Designing a nanobody against Ah24

The target, Ah24 from Caryophyllales: MAEIEAQVYSVEDKNADHDKIKSDSKAKASNTVDLRTSCTNLTAKLVRRLEKEHFWAGRAVTVLSAIAPGTYGVPTQRGELPAGVKWGVAYADGPDSTARKWVVAFDTAAQKAYAEAGPTGPIDWNVVEVKLGFSGSKTEVEDPILGGKCTDEIDGLNAWATFR

The starting nanobody, numbered sequentially rather than by an antibody scheme: QVQLQESGGGLVQAGGSLRLSCAASGSDSIFEYMGWYRQAPGKQRELVAHSTSDGETNYADSVKGRFTISRDNAKNTVYLQMNSLKPEDTAVYYCNALLEPRRGEFVRYWGQGTQVTVSS

Modelled complex:
């Protein structure tokens, strides 16, 4: 089964349809929702998806495997009301234990966005879900040890994540 | 209005050093990236180095170990220390800066360029 890869664009291509595409909220069945998640890499290194995306609700429509410095992609997810889309993904800037990791998670039904930054390592998605449950619609985080930063946000069926 | 002003270019003997500076004016915000590209006659413009707002750096392979980028966020200024210069480093060097004035909107600015000539 082939994954559909989201395209990656330079950040200065500010016409990445973020505003225009979001007007199509009635595309499929009346109970179906699509989340568009804009992921931007403002670090100095390539970041790669650390593992398969995690879904509590919904599924991936497109995936974003890697993000070069100064680029972004918009992977999309689909779910059904009332649960909508609830998911998380992690990126890392290298394969070893000295690499930085960014984890982001979103819940469309509750309008919550969670982020964390730290060293690479296993991800306990049950813990991430609990933390997502305590989040607002925006999270800003900085790892004081490795210096990774993440801001993420959700507004309706649009989500953003920025890795620094 | 954002403007980038380069300085420090010139003529130098192979093995010598130069320090380029680029000051940004017209923005109170810290730039996401500040850095340098270069273009030699007959070649495409290429990235030399850039620095993130947090001081992380990225270098072209051809300059690693010889060039050092640094930045002073308080002055909105980026520097390129170029050591062990070679004739193949001869090019016009352009300052470049990336700004995010609004969430998800990015603008890239360029300086006018400064000539670096390395004689053998």
């Amino acid at each position: 089964m082939a994954e559909i890869e989201a395209q990656v664009y330079s950040v200065e291509d500010k016409n990445a349809d973020h505003d225009k595409i979001k007007s199509d909220s009635k595309a499929k069945a009346s109970n179906t929702v699509d989340l568009r998640t804009s992921c931007t890499n403002l670090t100095a290194k390539l970041v790669r998806r650390l593992e398969k995306e995690h879904f509590w609700a919904g599924r991936a429509v497109t995936v974003l495997s890697a993000i070069a410095p100064g680029t972004y992609g918009v992977p999309t997810q689909r779910g059904e009301l009332p649960a909508g889309v609830k998911w998380g993904v992690a990126y890392a800037d290298g394969p070893d234990s000295t690499a930085r990791k960014w984890v982001v998670a979103f819940d469309t039904a509750a309008q919550k966005a969670y982020a964390e930054a730290g060293p690479t390592g296993p991800i306990d998605w049950n813990v991430v879900e609990v933390k997502l449950g305590f989040s607002g619609s925006k999270t800003e985080v900085e790892d004081p040890i490795l210096g990774g930063k993440c801001t993420d946000e959700i507004d309706g069926l649009n989500a953003w994540a920025t890795f620094r | 209005q954002v403007q980038l002003q380069e300085s420090g270019g010139g003529l130098v003997q192979a093995g010598g050093s130069l320090r380029l500076s680029c000051a940004a004016s017209g923005s109170d915000s810290i730039f996401e990236y500040m850095g340098w590209y270069r273009q030699a006659p007959g070649k495409q413009r290429e990235l030399v180095a850039h620095s993130t707002s947090d001081g992380e750096t990225n270098y072209a392979d051809s300059v690693k170990g010889r060039f050092t980028i640094s930045r002073d966020n308080a002055k909105n200024t980026v520097y390129l220390q170029m050591n062990s210069l070679k004739p193949e480093d001869t090019a016009v060097y352009y300052c470049n800066a990336l700004l995010e004035p609004r969430r998800g909107e990015f603008v890239r600015y360029w300086g006018q360029g400064t000539q670096v000539t390395v004689s053998s």

All structures and binding outcomes described here were computed, and none was measured.

Round 1. The starting design, serving as the reference, received L98V and V107L in CDR3. L98 had rested against target V11, while V107 had made no consistent contact. The modelled interaction got weaker, and the pair was dropped. The variant could not be placed reliably on the target. Shortening L98 may have cost a hydrophobic contact, but neither replacement was tested alone.

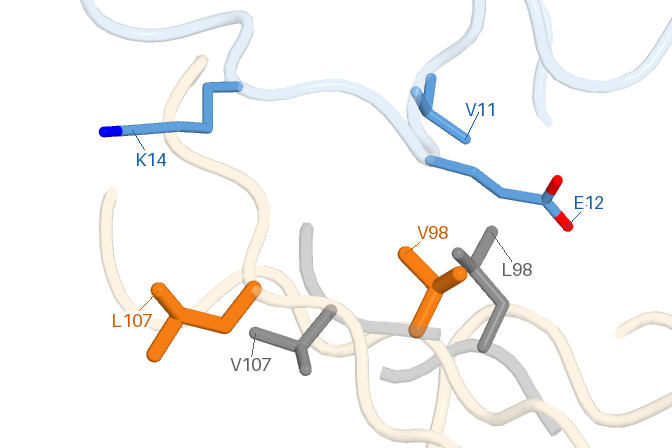
L98V and V107L near target V11, E12 and K14, with old side chains gray, new ones orange and target residues blue. The close-ups each come from a single predicted structure, whose polar contacts are dashed; a bond that most other predictions lack is treated as absent in the text.

Round 2. D54S in CDR2 was combined with F106A in CDR3. D54 had formed a salt bridge with target K149, and F106 had covered target V11, T40 and L42. The calculation disfavored the pair and found no dependable binding mode. Both a charge pair and a large nonpolar surface had been removed, so either could have been responsible.

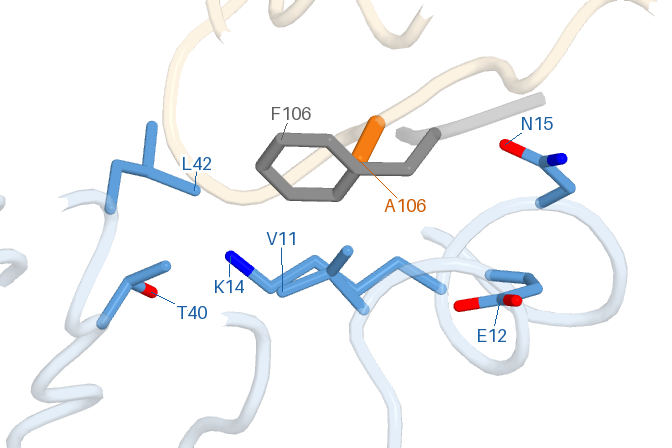
F106A with target V11, T40 and L42.

Round 3. The replacements were Y33M in CDR1 and E56P in CDR2. Y33 had lain against target L42, P69 and G70, hydrogen bonding to the backbone of T43 and G70; E56 had paired with target R100. Together they were predicted to be harmful, and the placement became uncertain. Proline removed a charge and could have strained CDR2, but its effect could not be separated from methionine's.

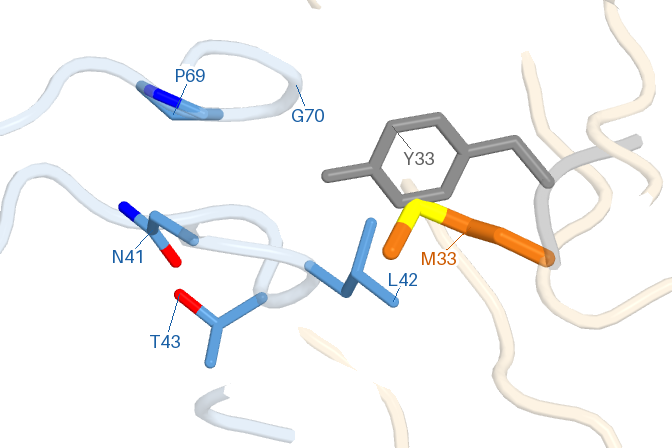
Y33M with target L42, T43, P69 and G70.

Round 4. D54S was tried alone, taking away the acidic partner of target K149. The modelled interaction got stronger, and this design became the reference. S54 made no lasting contact, but binder E56 now touched target A44. The salt bridge was evidently dispensable, perhaps because exposed charge pairs barely repay the cost of shedding water. This also made F106A the likelier problem in round 2.

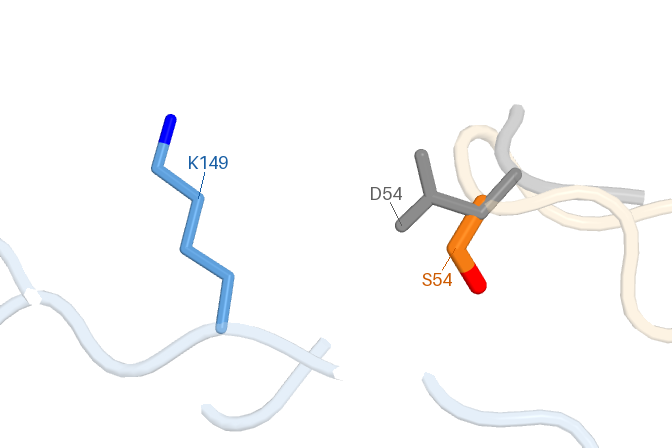
D54S with target K149.

Round 5. Y33D put an acid in place of the CDR1 tyrosine that contacted target L42 and G70 and hydrogen bonded to the target backbone. It was predicted to be very harmful, and no reliable complex emerged. A short, charged side chain was probably a poor match for nonpolar surface and backbone carbonyls.

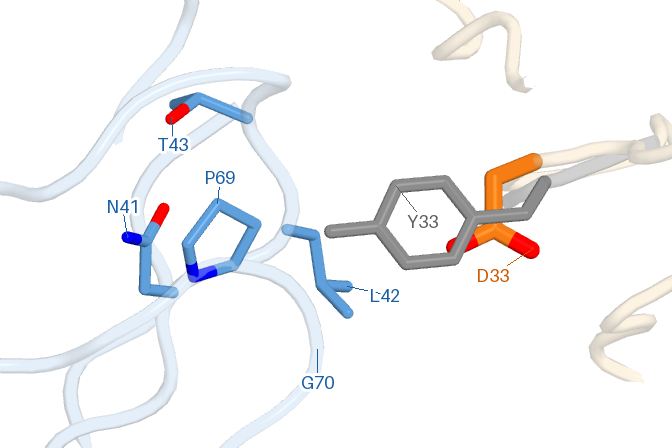
Y33D overlaid on the reference pose, with target L42, T43, P69 and G70.

Round 6. Y33G removed the same side chain altogether, along with its contacts to target L42, T43 and G70. The calculation strongly disfavored it and could not settle on a binding mode. Glycine presumably left the space unfilled and may also have loosened CDR1.

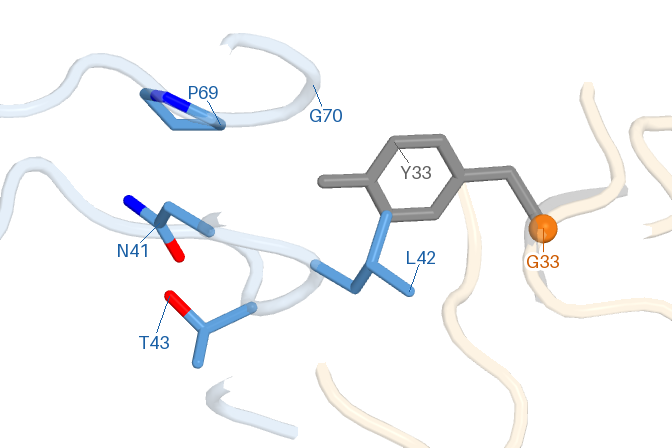
Y33G overlaid on the reference pose, with target L42, T43, P69 and G70.

Round 7. F106I exchanged the CDR3 ring lying against target V11, K14, T40 and L42 for a branched aliphatic group. The replacement was predicted to be helpful and joined D54S in the reference. The nanobody repositioned, with I106 meeting target T40, T71 and Y72. Binder Y33 added contacts with target T43 and P69, and binder E100 reached target L42. Binder T52 left target T43, while binder E56 drew away from target A44 and the like-charged D93. A compact hydrophobic residue apparently allowed a better overall seating.

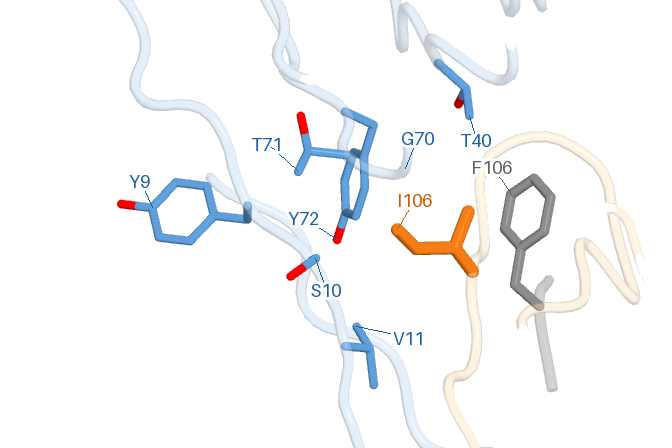
F106I with target V11, T40, T71 and Y72.

Round 8. Y33Q was paired with R103P in CDR3. Y33 had been nestled among target L42, T43, P69 and G70; R103 had leaned on target W160 and E153, forming salt bridges with E153 and D155. The modelled interaction got much weaker, with no trustworthy placement. Two well-connected side chains had changed at once, so the loss could not be assigned to either.

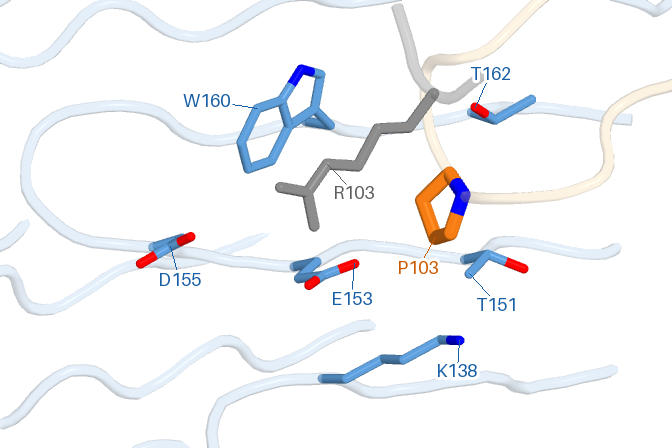
R103P with target E153, D155 and W160.

Round 9. N58W enlarged a CDR2 residue that had only grazed target A44. This was heavily disfavored by the calculation, and the complex was left poorly defined. The sparse original contact did not explain the result, though the indole may simply have lacked room.

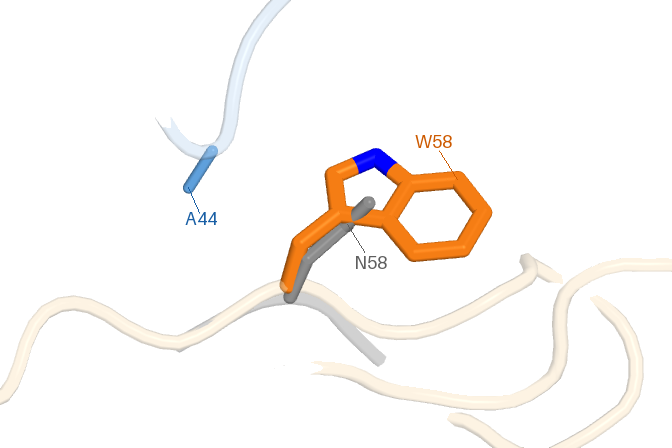
N58W with target A44.

Round 10. R103S substituted a small hydroxyl side chain for the arginine spanning target E153, D155 and W160. The prediction was a large loss, without a credible binding mode. Serine probably had neither the reach to cover the tryptophan nor the charge to complement the acids.

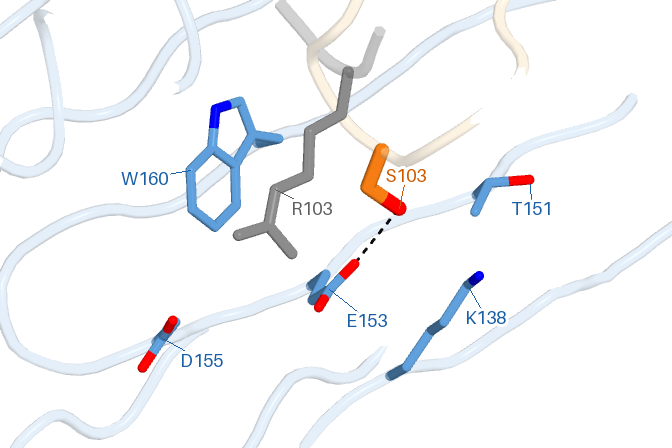
R103S with target E153, D155 and W160.

Round 11. Y33A reduced to a methyl group the tyrosine contacting target L42, T43, P69 and G70. The modelled interaction became far weaker, and the nanobody's position was uncertain. Since alanine fared poorly just as glycine had, missing bulk seemed a better explanation than added flexibility.

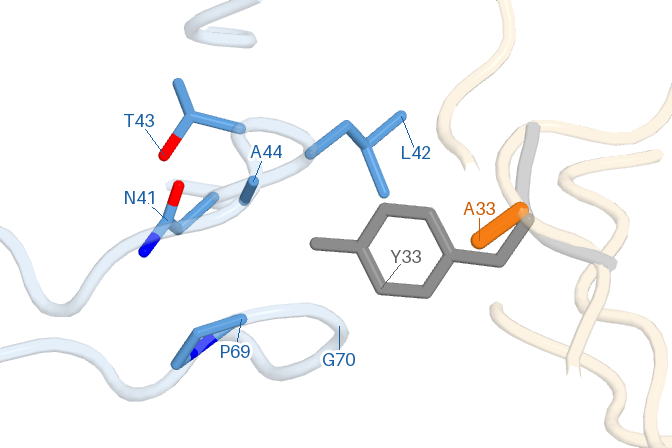
Y33A overlaid on the reference pose, with target L42, T43, P69 and G70.

Round 12. E56M and R103H were introduced together. E56 had been salt bridged to target R100, and R103 to target E153 and D155 beside W160. The pair was predicted to be severely harmful and gave no dependable complex. Histidine, shorter and mostly neutral, was unlikely to stand in for arginine, although losing the E56 charge may also have mattered.

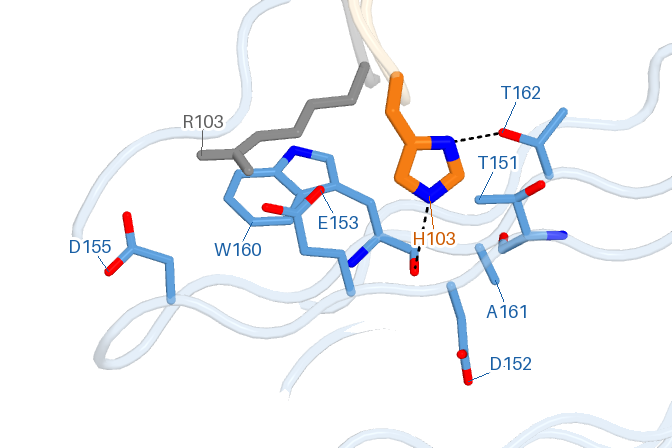
R103H with target E153, D155 and W160.

Round 13. Y33W accompanied R102F in CDR3. Y33 had engaged target L42, T43, P69 and G70, whereas R102 had no regular partner. The combination was predicted to be harmless but no improvement, so the reference stayed. In a shifted complex, W33 contacted target L42, P69 and G70 and hydrogen bonded to the L42 backbone, while F102 remained unengaged. Binder E56 regained target A44, and binder I106 lost target T71. Another bulky side chain could apparently serve at position 33.

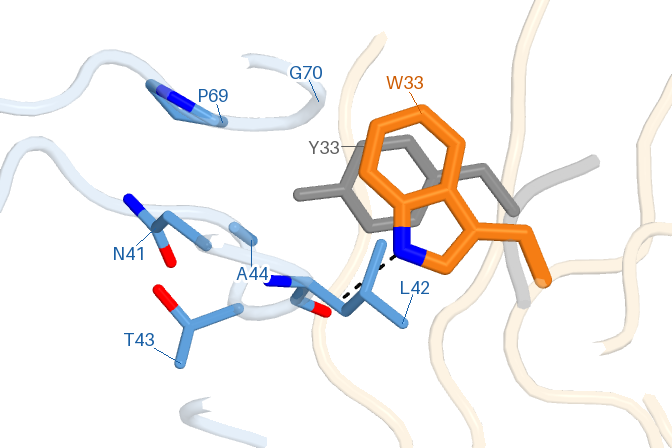
Y33W with target L42, P69 and G70.

Round 14. R103F offered an aromatic ring where arginine had met target W160, E153 and D155. The calculation disfavored it by a wide margin and produced no convincing placement. A ring might have stacked on the tryptophan, but it could not pair with the acids, suggesting that bulk alone was insufficient.

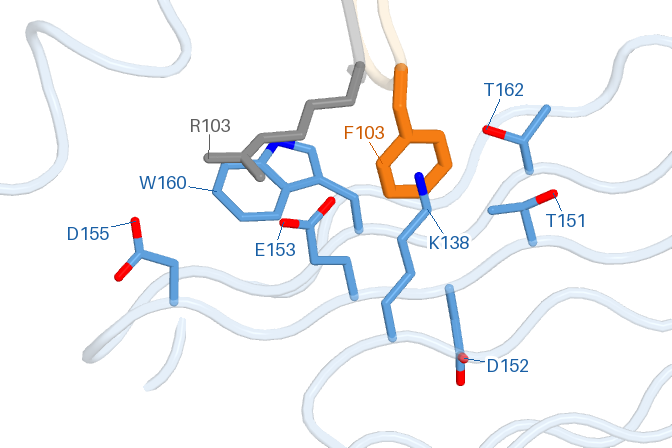
R103F with target E153, D155 and W160.

Round 15. R103T placed a short, branched polar residue at the same site, facing target E153, D155 and W160. The modelled interaction got much weaker. In a rearranged complex, T103 touched target T151, E153 and W160 but formed no salt bridges. Binder Y37 gained a hydrogen bond to target E12 and binder E56 reached target A44, while binder Y33 lost target T43 and P69, and binder I106 lost target T71. Contact without the long, positive side chain seemed inadequate.

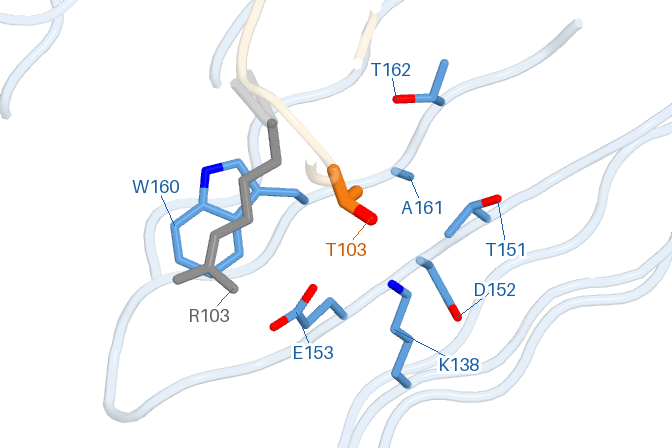
R103T with target T151, E153 and W160.

Round 16. G104H added a side chain where CDR3 had brushed target S38, T40, Y72 and W160. It was predicted to be very harmful, and no binding mode could be assigned with confidence. Glycine probably allowed the loop to lie close to these strands, or to adopt a turn that histidine resisted.

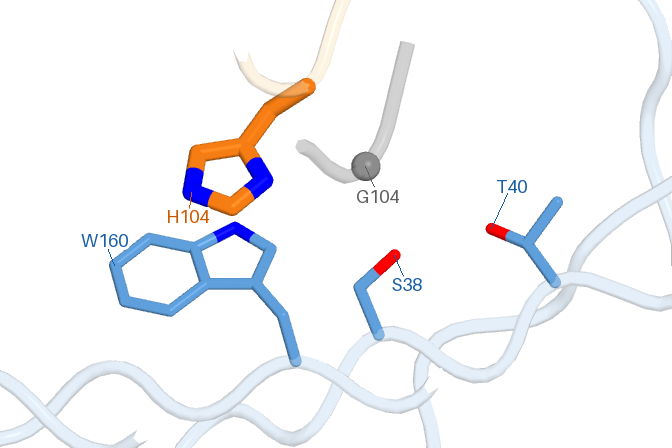
G104H overlaid on the reference pose, with target S38, T40 and W160.

Round 17. Y33M was combined with E105R in CDR3. Y33 had contacted target L42, T43, P69 and G70, including backbone hydrogen bonds; E105 had no persistent contact. The calculation favored the pair, and both entered the reference. The nanobody reseated, with M33 touching only target P69 and R105 still unengaged. Binder H50 now lay against target A44 and P69 and hydrogen bonded to the A44 backbone. Flexible methionine may have made room for this, and the charge reversal may have suited nearby target acids, but neither replacement was isolated.

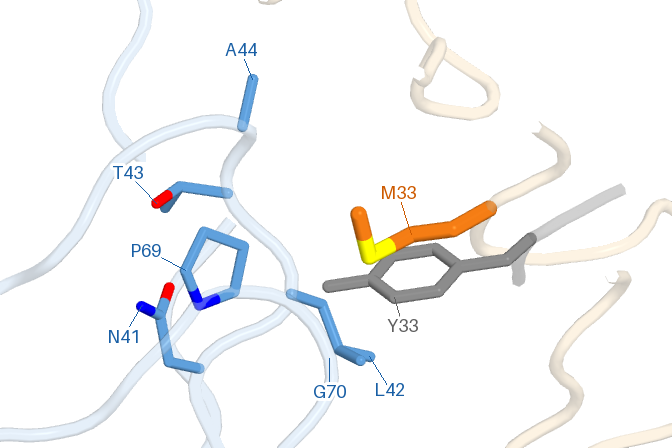
Y33M with target L42, T43, A44, P69 and G70.

Round 18. N58W was tried in this background, where N58 sat against target A44 and hydrogen bonded to its backbone. The modelled interaction got far weaker, and the replacement was discarded. W58 only skimmed A44. Binder M33 gained target T43 and G70, and binder R108 gained target E12, without compensating. As in round 9, tryptophan seemed too large for the site, and here it also cost a hydrogen bond.

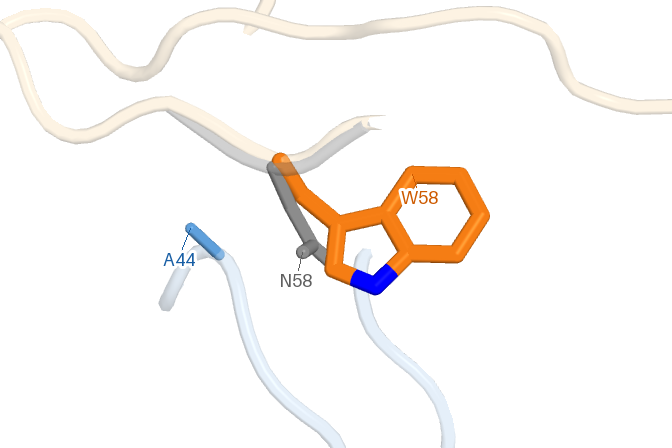
N58W with target A44.

The best design came from round 17 and carried Y33M, D54S, E105R and F106I. It was predicted to bind far better than the start, with a confidently modelled interface.

Its sequence: QVQLQESGGGLVQAGGSLRLSCAASGSDSIFEMMGWYRQAPGKQRELVAHSTSSGETNYADSVKGRFTISRDNAKNTVYLQMNSLKPEDTAVYYCNALLEPRRGRIVRYWGQGTQVTVSS

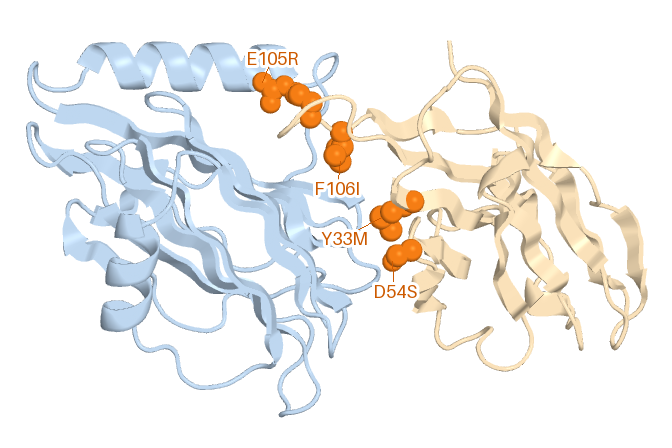
The final complex, with the target pale blue, the nanobody pale orange and the changed side chains as orange spheres.

For Ah24, the predictions favored arginine at binder position 103, reaching across target W160 to E153 and D155, with glycine beside it at 104. They favored a compact hydrophobic residue at binder 106, against target T71 and Y72, and a sizeable, largely nonpolar one at binder 33, near target P69. Tyrosine, tryptophan and methionine all served there, the last two in combination with other replacements. The backbone of target A44 was met by the modest polar side chains of binder H50 and N58.

The favored model also kept binder E32 and E100 paired with target R164, and binder E56 with target R100, although these salt bridges were never tested individually. The one to target K149 was better given up. The predictions argued against small or acidic residues at binder 33, uncharged substitutes at 103, and added bulk at 58 or 104, even where the original residue had seemed to contribute little contact.